Changing a nanobody against a beta-ketoacyl synthase-like domain

The starting design is a nanobody that lays its CDR3 loop along a target strand and the neighbouring helices, with CDR1, CDR2 and the framework adding contacts around it. Its target is a beta-ketoacyl synthase-like N-terminal domain-containing protein. All structures and outcomes here are a model's predictions, unverified by measurement.

Target sequence: MNPLHTLATANWPPGEPPPPLPGFSASDFNPLVAAVADLCLTDHYGEPRPDSPGEPRRTALLLASAGGDRATALAIDTGATRHRMPPLLFFQSNPNAVLGHIAARWGLTGPVVAISPADAAAPGEVPPDAMELATLLLADGDADQVLVISAEQPEQPDQPDQPAEQPDNAGHATAVLVTA

Starting nanobody: EVQLLESGGGLVQPGGSLRLSCAASGRTSSIGAMGWFRQAPGKGREFVATIDWSDGSTYYGDSVKGRFTISRDNSKNTAYLQMNSLRAEDTAVYYCAAELPRPLNSRIPMFLQYWGQGTQVTVSS

Predicted structure:
Amino acid sequence: MNPLHTLATANWPPGEPPPPLPGFSASDFNPLVAAVADLCLTDHYGEPRPDSPGEPRRTALLLASAGGDRATALAIDTGATRHRMPPLLFFQSNPNAVLGHIAARWGLTGPVVAISPADAAAPGEVPPDAMELATLLLADGDADQVLVISAEQPEQPDQPDQPAEQPDNAGHATAVLVTA
Amino acid sequence: EVQLLESGGGLVQPGGSLRLSCAASGRTSSIGAMGWFRQAPGKGREFVATIDWSDGSTYYGDSVKGRFTISRDNSKNTAYLQMNSLRAEDTAVYYCAAELPRPLNSRIPMFLQYWGQGTQVTVSS
């Protein structure tokens, strides 16, 4: 095992809707990502941007989501061919916009990146793919810490063993702040 | 590690012009694209323009097409946004972003983004 050192961990309570986030009203996905990031970063840094700036926060943001923001992903699929969009247009679709918001709020100067892991993580966990990528980001020297965020929206699959009357499924999110 | 520094924002009257600059420093040799986003109060970040660093192709958001022009100066690692025919609804903080292709996993293409701190543009009469 090549362990990363955990500096902080946060879980957004399952079934609890996140606070609304201005400009991110299409679904609860981006508000959920921002909310769990705020919890984890508050535990480690205390305040978002204190009036007296401290040491630079060379923290990267890494979002791992298998399902992603389904509303934004559907809009991209219906509006453009999937692999011919310009690089920045691909990222403007959703995950990097909220990561940019988090970075600005907390004064984080590391890179932001979003990935689709091989499998969605269970609540309370982050995918191994994301932890492997965090290790690579730290080794390459682009950041001193990585905030790994795992977030998933609820799907509405009609499965025989799922209760259809469960309206508390606002998604789940976990954030882990790690260093080498 | 790439740092982005925006400049050129300010107060301008409707119909006026501004030119924003975004200078990249650090490990800039792998930049694949640069672009501009903006955020008005109470709104999310809106795509404004992007330029592909390899072939110079440009792309614009619908609300700025025909009025804004993105360009680059390779010798200075700098992107520019020429904003003409400015309107009150163009008032926002404008953020520069740089996108670096980073194939950290050969299975999935990866792009790292670095963001600037933003520069305020205010269009008022």

Numbering runs sequentially along each chain, without an antibody scheme. The binder's Q113 pairs backbone to backbone with the target's V112, while its R27 and R102 form salt bridges with the target's D140 and D142. Each trial changes the running best, initially this design, and is compared with it.

1. What is the verdict on Y59R with R107N? No real change in predicted binding, so the starting design stays. In CDR2, arginine rests against the target's P86 as tyrosine did. CDR3 position 107 makes no lasting contact with either side chain.

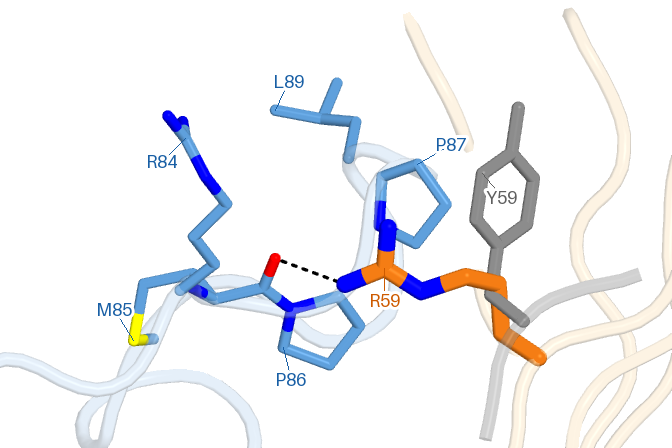
Y59R near the target's R84, P86 and P87, with the old side chain gray, the new one orange and target residues blue. Here and below, any dashes link polar atoms that lie close in one sampled model; the description keeps to bonds found in a majority of the models.

2. What does N105P do to binding? It enhances predicted binding and joins the running best. Neither residue at this CDR3 position holds the target, and the binder's L104 loses contact with the target's L137. Proline restricts the backbone, so it may steady the loop.

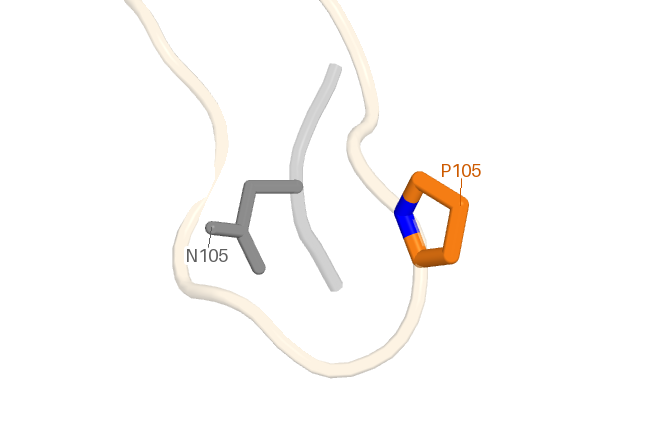
N105P, with the old binder laid onto the new pose and no target residue close enough to draw.

3. Suppose R102K were present: would the binder be poorer? No, it is predicted to be about as good, and R102 stays. Lysine keeps this CDR3 position's salt bridges to the target's D140 and D142 and also touches its L137. Either positive side chain appears to suit this acidic patch.

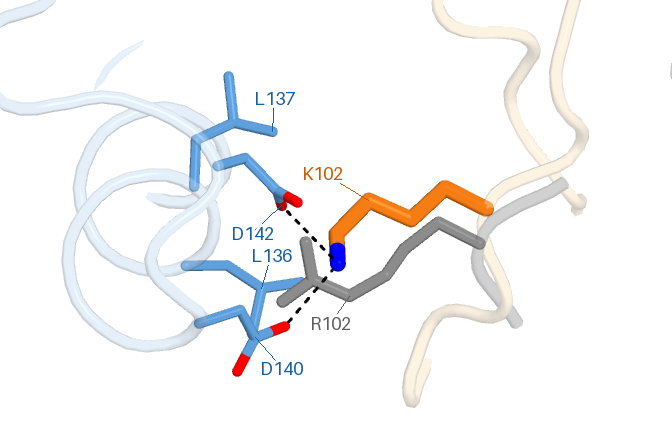
R102K beside the target's L136, L137, D140 and D142.

4. How is L112W judged? Predicted binding is far weaker, and leucine stays. This CDR3 leucine lies against the target's V113 and L137, whereas the tryptophan variant cannot be placed reliably on the target. The large ring may not fit beside the paired strands.

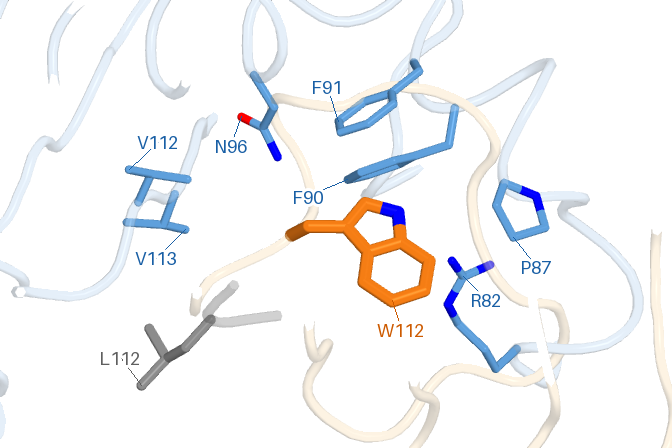
L112W laid onto the earlier pose, near the target's F90, F91, V112 and V113.

5. What follows from Y114D? Modelled binding is greatly reduced, so the change is dropped. At the end of CDR3, tyrosine covers the target's G110 and P111 and hydrogen-bonds to its D142. With aspartate, no dependable pose emerges. Losing the ring and bringing a negative charge near D142 could both contribute.

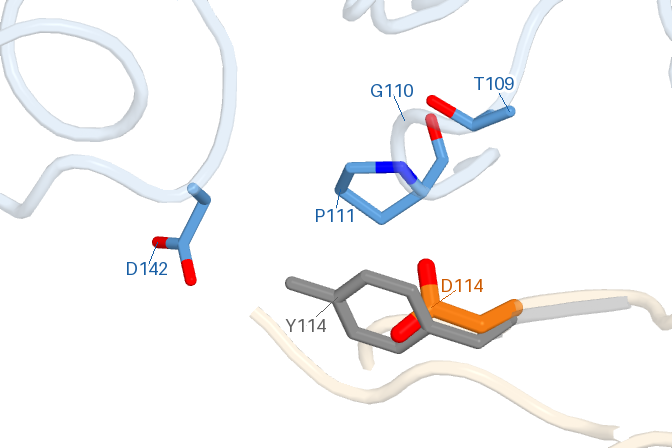
Y114D laid onto the earlier pose, near the target's G110, P111 and D142.

6. Would E99L with Q113I make a poorer binder? No, a better one by prediction, and both CDR3 changes are kept. Position 99 trades a salt bridge with the target's R82 for contact with its F91. Isoleucine at 113 gives up glutamine's hydrogen bond to the target's N96, but nestles against F90, F91, N96 and V112 and preserves the backbone pairing. Covering the target's phenylalanines with nonpolar side chains plausibly helps, though the credit cannot be divided here.

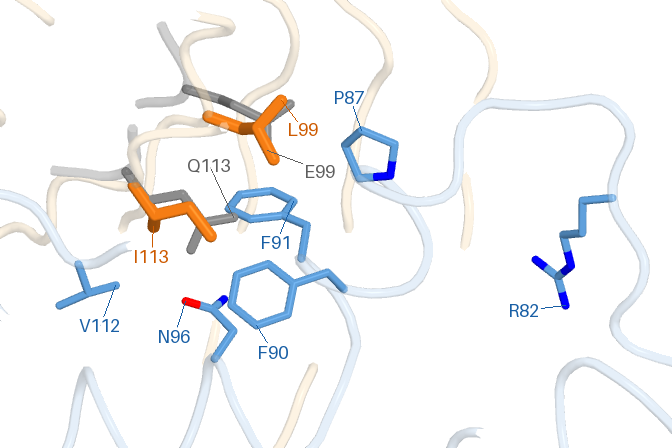
Q113I and E99L among the target's R82, F90, F91, N96 and V112.

7. What is the verdict on A97I? Much weaker computed binding, so alanine stays. Both side chains, at the base of CDR3, touch the target's F91, so the contacts do not explain the loss. There may be room only for a small residue.

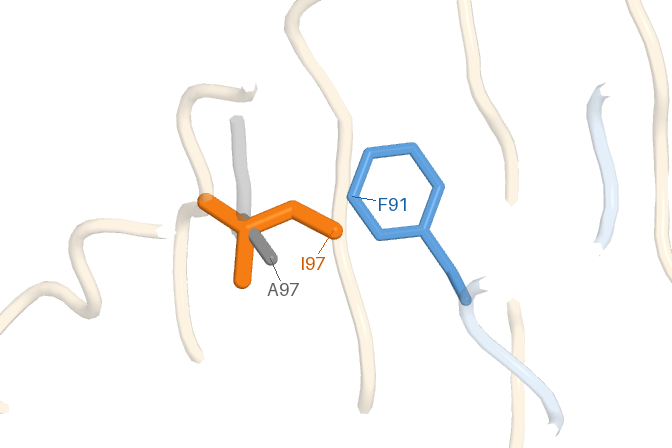
The binder's A97I beside the target's F91.

8. How do T50W and S57Y together affect binding? They reduce it in the model, and neither is kept. In CDR2, T50 meets the target's F91 and Q92, and S57 grazes its R84. Neither aromatic replacement makes a lasting contact, so the added bulk seems unhelpful, though either could be responsible.

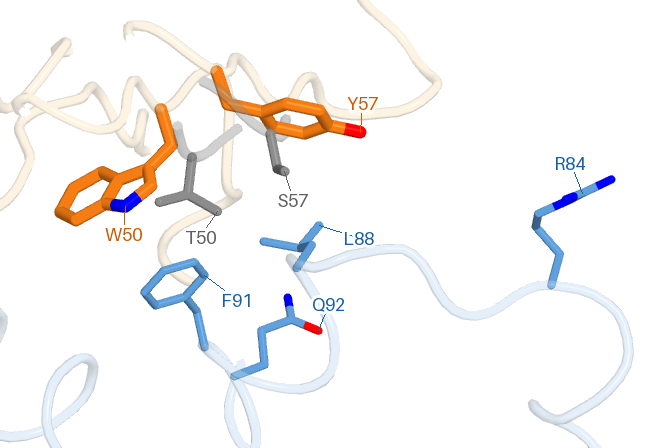
T50W and S57Y near the target's R84, L88, F91 and Q92.

9. Suppose P101L were present: would binding suffer? No, it is predicted to be far stronger, and the change joins the running best. Neither residue at this CDR3 position holds the target directly. Elsewhere, the binder's framework F37 and R45 gain contact with the target's A97, and the binder's L104 shifts from the target's L133 to D140. Removing proline may let the loop settle differently.

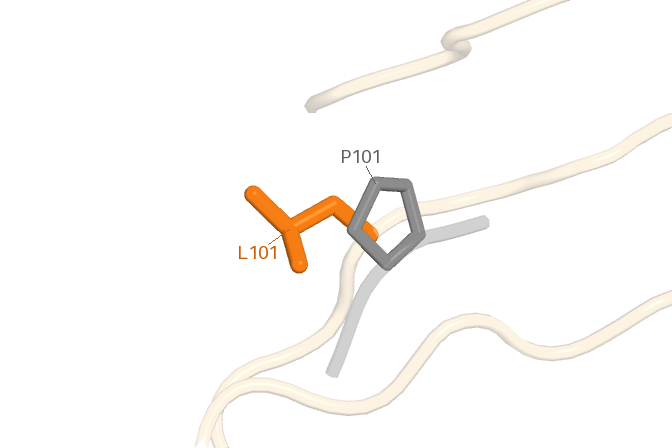
P101L, with no target residue close enough to draw.

10. How is L99N judged? Predicted binding is far weaker, and leucine stays. It lies against the target's P87 and F91, while asparagine makes no steady contact. The pose shifts, and the binder's T50 and A97 also leave F91. Since the residues are similar in size, leucine's nonpolar character probably matters.

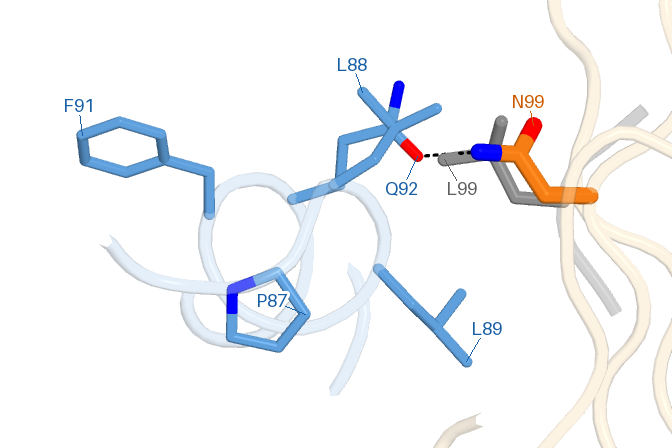
L99N near the target's P87, L88, F91 and Q92.

11. What follows from A98S with I113K? A large fall in modelled binding, so both are dropped. In CDR3, serine loses alanine's faint contact with the target's F91. Lysine still reaches the target's F90 and F91 and hydrogen-bonds to N96, but loses side-chain contact with V112. A charge may be costly in this nonpolar spot, although its effect is not isolated.

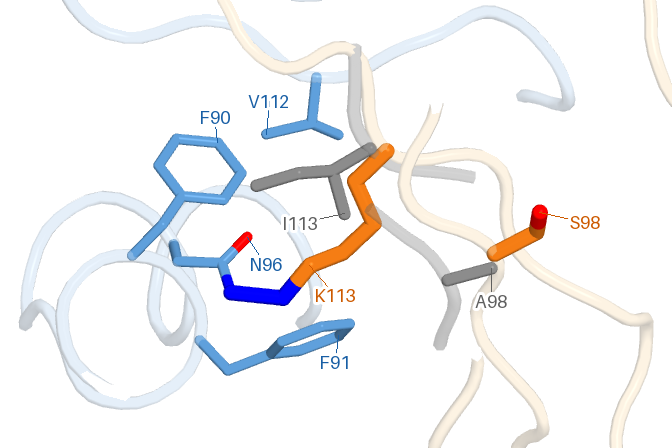
I113K and A98S near the target's F90, F91, N96 and V112.

12. Would M34Y with L104F make a poorer binder? Yes, a far poorer one by prediction, and neither is kept. In CDR1, tyrosine loses methionine's slight contact with the target's F91. In CDR3, phenylalanine meets the target's L133 and L136 instead of D140. That looks chemically reasonable, so the contacts leave the loss unexplained.

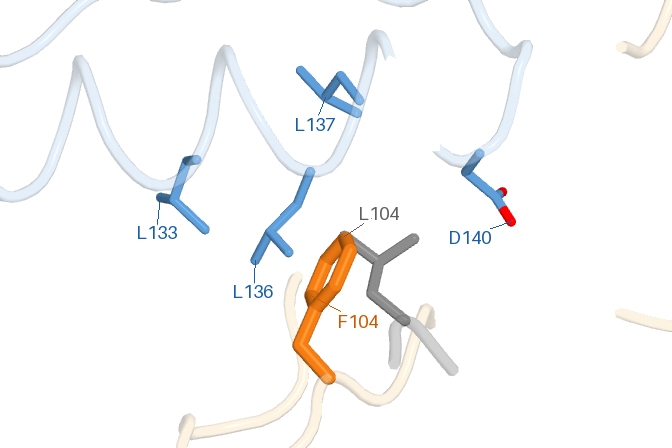
L104F beside the target's L133, L136, L137 and D140.

13. What is the verdict on I113M? Much weaker predicted binding, so isoleucine stays. Methionine keeps the backbone pairing and touches the target's F91, N96 and V112, but misses F90. The binder's R27 also loses its salt bridge to the target's D140. Being nonpolar seems insufficient here: a compact, branched shape probably matters too.

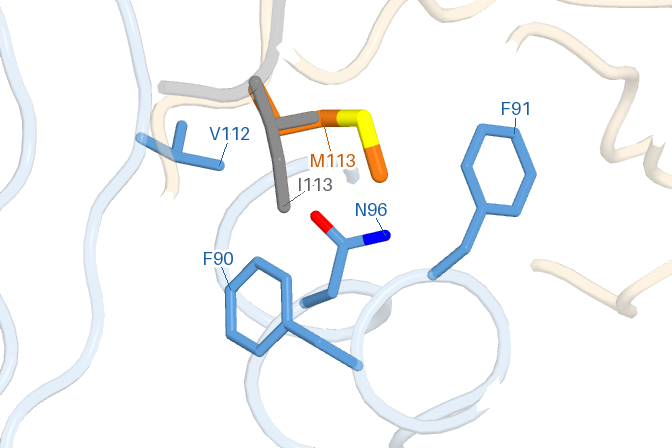
I113M among the target's F90, F91, N96 and V112.

14. What do S106D and I113Q together do to binding? They greatly reduce it in the model and are dropped. In CDR3, aspartate loses serine's glancing contact with the target's L136. Glutamine regains the hydrogen bond to the target's N96 but misses F90. This fits a preference for nonpolar contact at 113, though S106D may contribute.

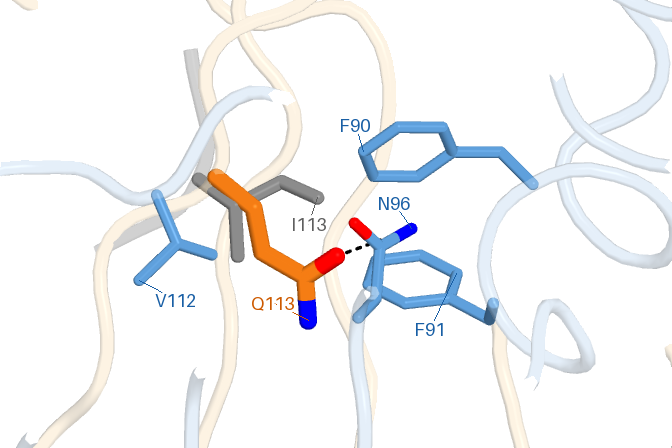
I113Q among the target's F90, F91, N96 and V112.

15. Suppose L101G and I113T were present: would the binder be poorer? Yes, it is predicted to be far poorer, and neither is kept. Threonine is branched but polar, and it hydrogen-bonds to the target's N96 while losing both F90 and F91. Glycine, like leucine at 101, makes no steady contact, but may loosen CDR3. Either could account for the loss.

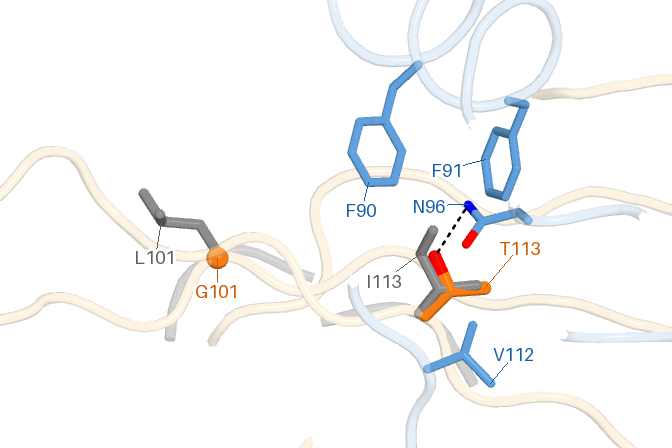
I113T and L101G, with the target's F90, F91, N96 and V112.

16. How is T50S judged? Computed binding shows no real change, and threonine stays. It touches the target's L88, F91 and Q92, whereas serine keeps F91 and hydrogen-bonds to Q92. Either small hydroxyl side chain seems to suit this CDR2 site.

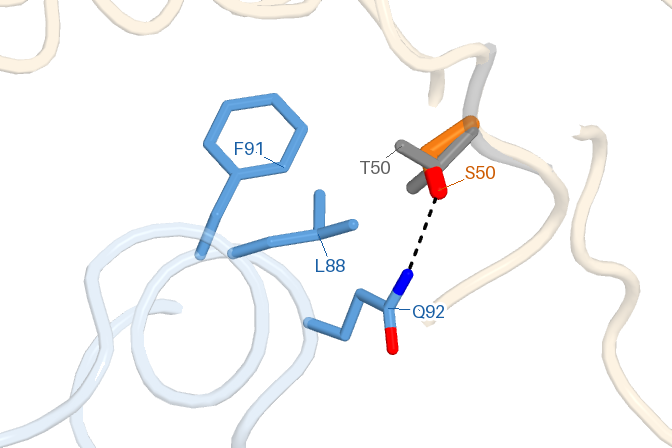
T50S beside the target's L88, F91 and Q92.

17. What follows from L99Y with L104Y? Predicted binding falls sharply, so both CDR3 leucines stay. Tyrosine at 99 keeps the target's F91 but loses P87, while tyrosine at 104 adds the target's L133 and L136 to its D140 contact. The pose shifts, and the binder's F37 and R45 leave the target's A97. Either ring may be too bulky.

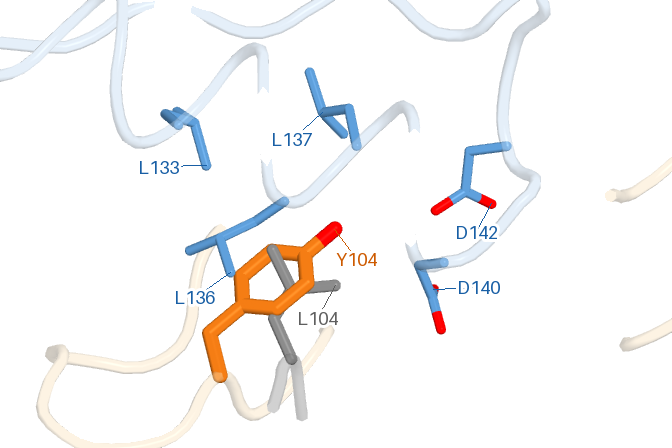
L104Y near the target's L133, L136, L137, D140 and D142.

18. Would I113V with Y114F make a poorer binder? No, it is predicted to be about as good, and the running best stays. Valine, also branched and nonpolar, keeps isoleucine's contacts. Phenylalanine cannot make tyrosine's hydrogen bond to the target's D142, but lies against it and P111. The ring appears to matter more than the hydroxyl.

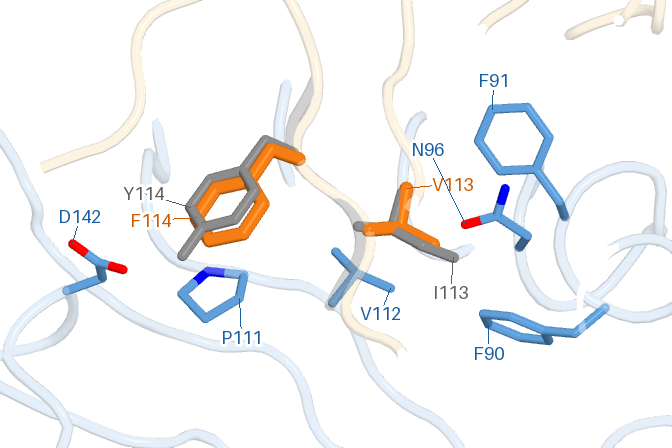
I113V and Y114F with the target's F90, F91, N96, P111, V112 and D142.

The best design overall comes from trial 9 and carries E99L, P101L, N105P and Q113I. Its interface is modelled with confidence, and its predicted binding is far stronger than the starting design's.

Final nanobody: EVQLLESGGGLVQPGGSLRLSCAASGRTSSIGAMGWFRQAPGKGREFVATIDWSDGSTYYGDSVKGRFTISRDNSKNTAYLQMNSLRAEDTAVYYCAALLLRPLPSRIPMFLIYWGQGTQVTVSS

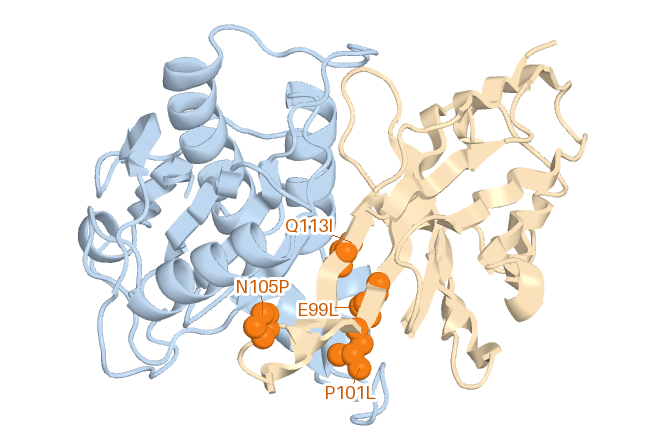
The final complex, with the target pale blue, the binder pale orange and side chains that differ from the start as orange spheres.

The predictions favor nonpolar cover for the target's P87, F90 and F91, together with backbone pairing to its V112. On the binder, that means leucine at 99 and a branched, nonpolar isoleucine or valine at 113. They also favor leucine at 112 and an aromatic ring at 114 against the target's P111, arginine or lysine at 102 facing its D140 and D142, and small residues at 50 and 97 beside its F91. Leucine at 101 and proline at 105 help without steady target contact, probably by shaping CDR3.

The predictions argue against asparagine at 99, isoleucine at 97, tryptophan at 112, methionine at 113 and aspartate at 114. Polar residues at 113 and aromatic rings at 34, 50, 57, 99 and 104 also look unfavorable, with less certainty, because each of those replacements came with another change.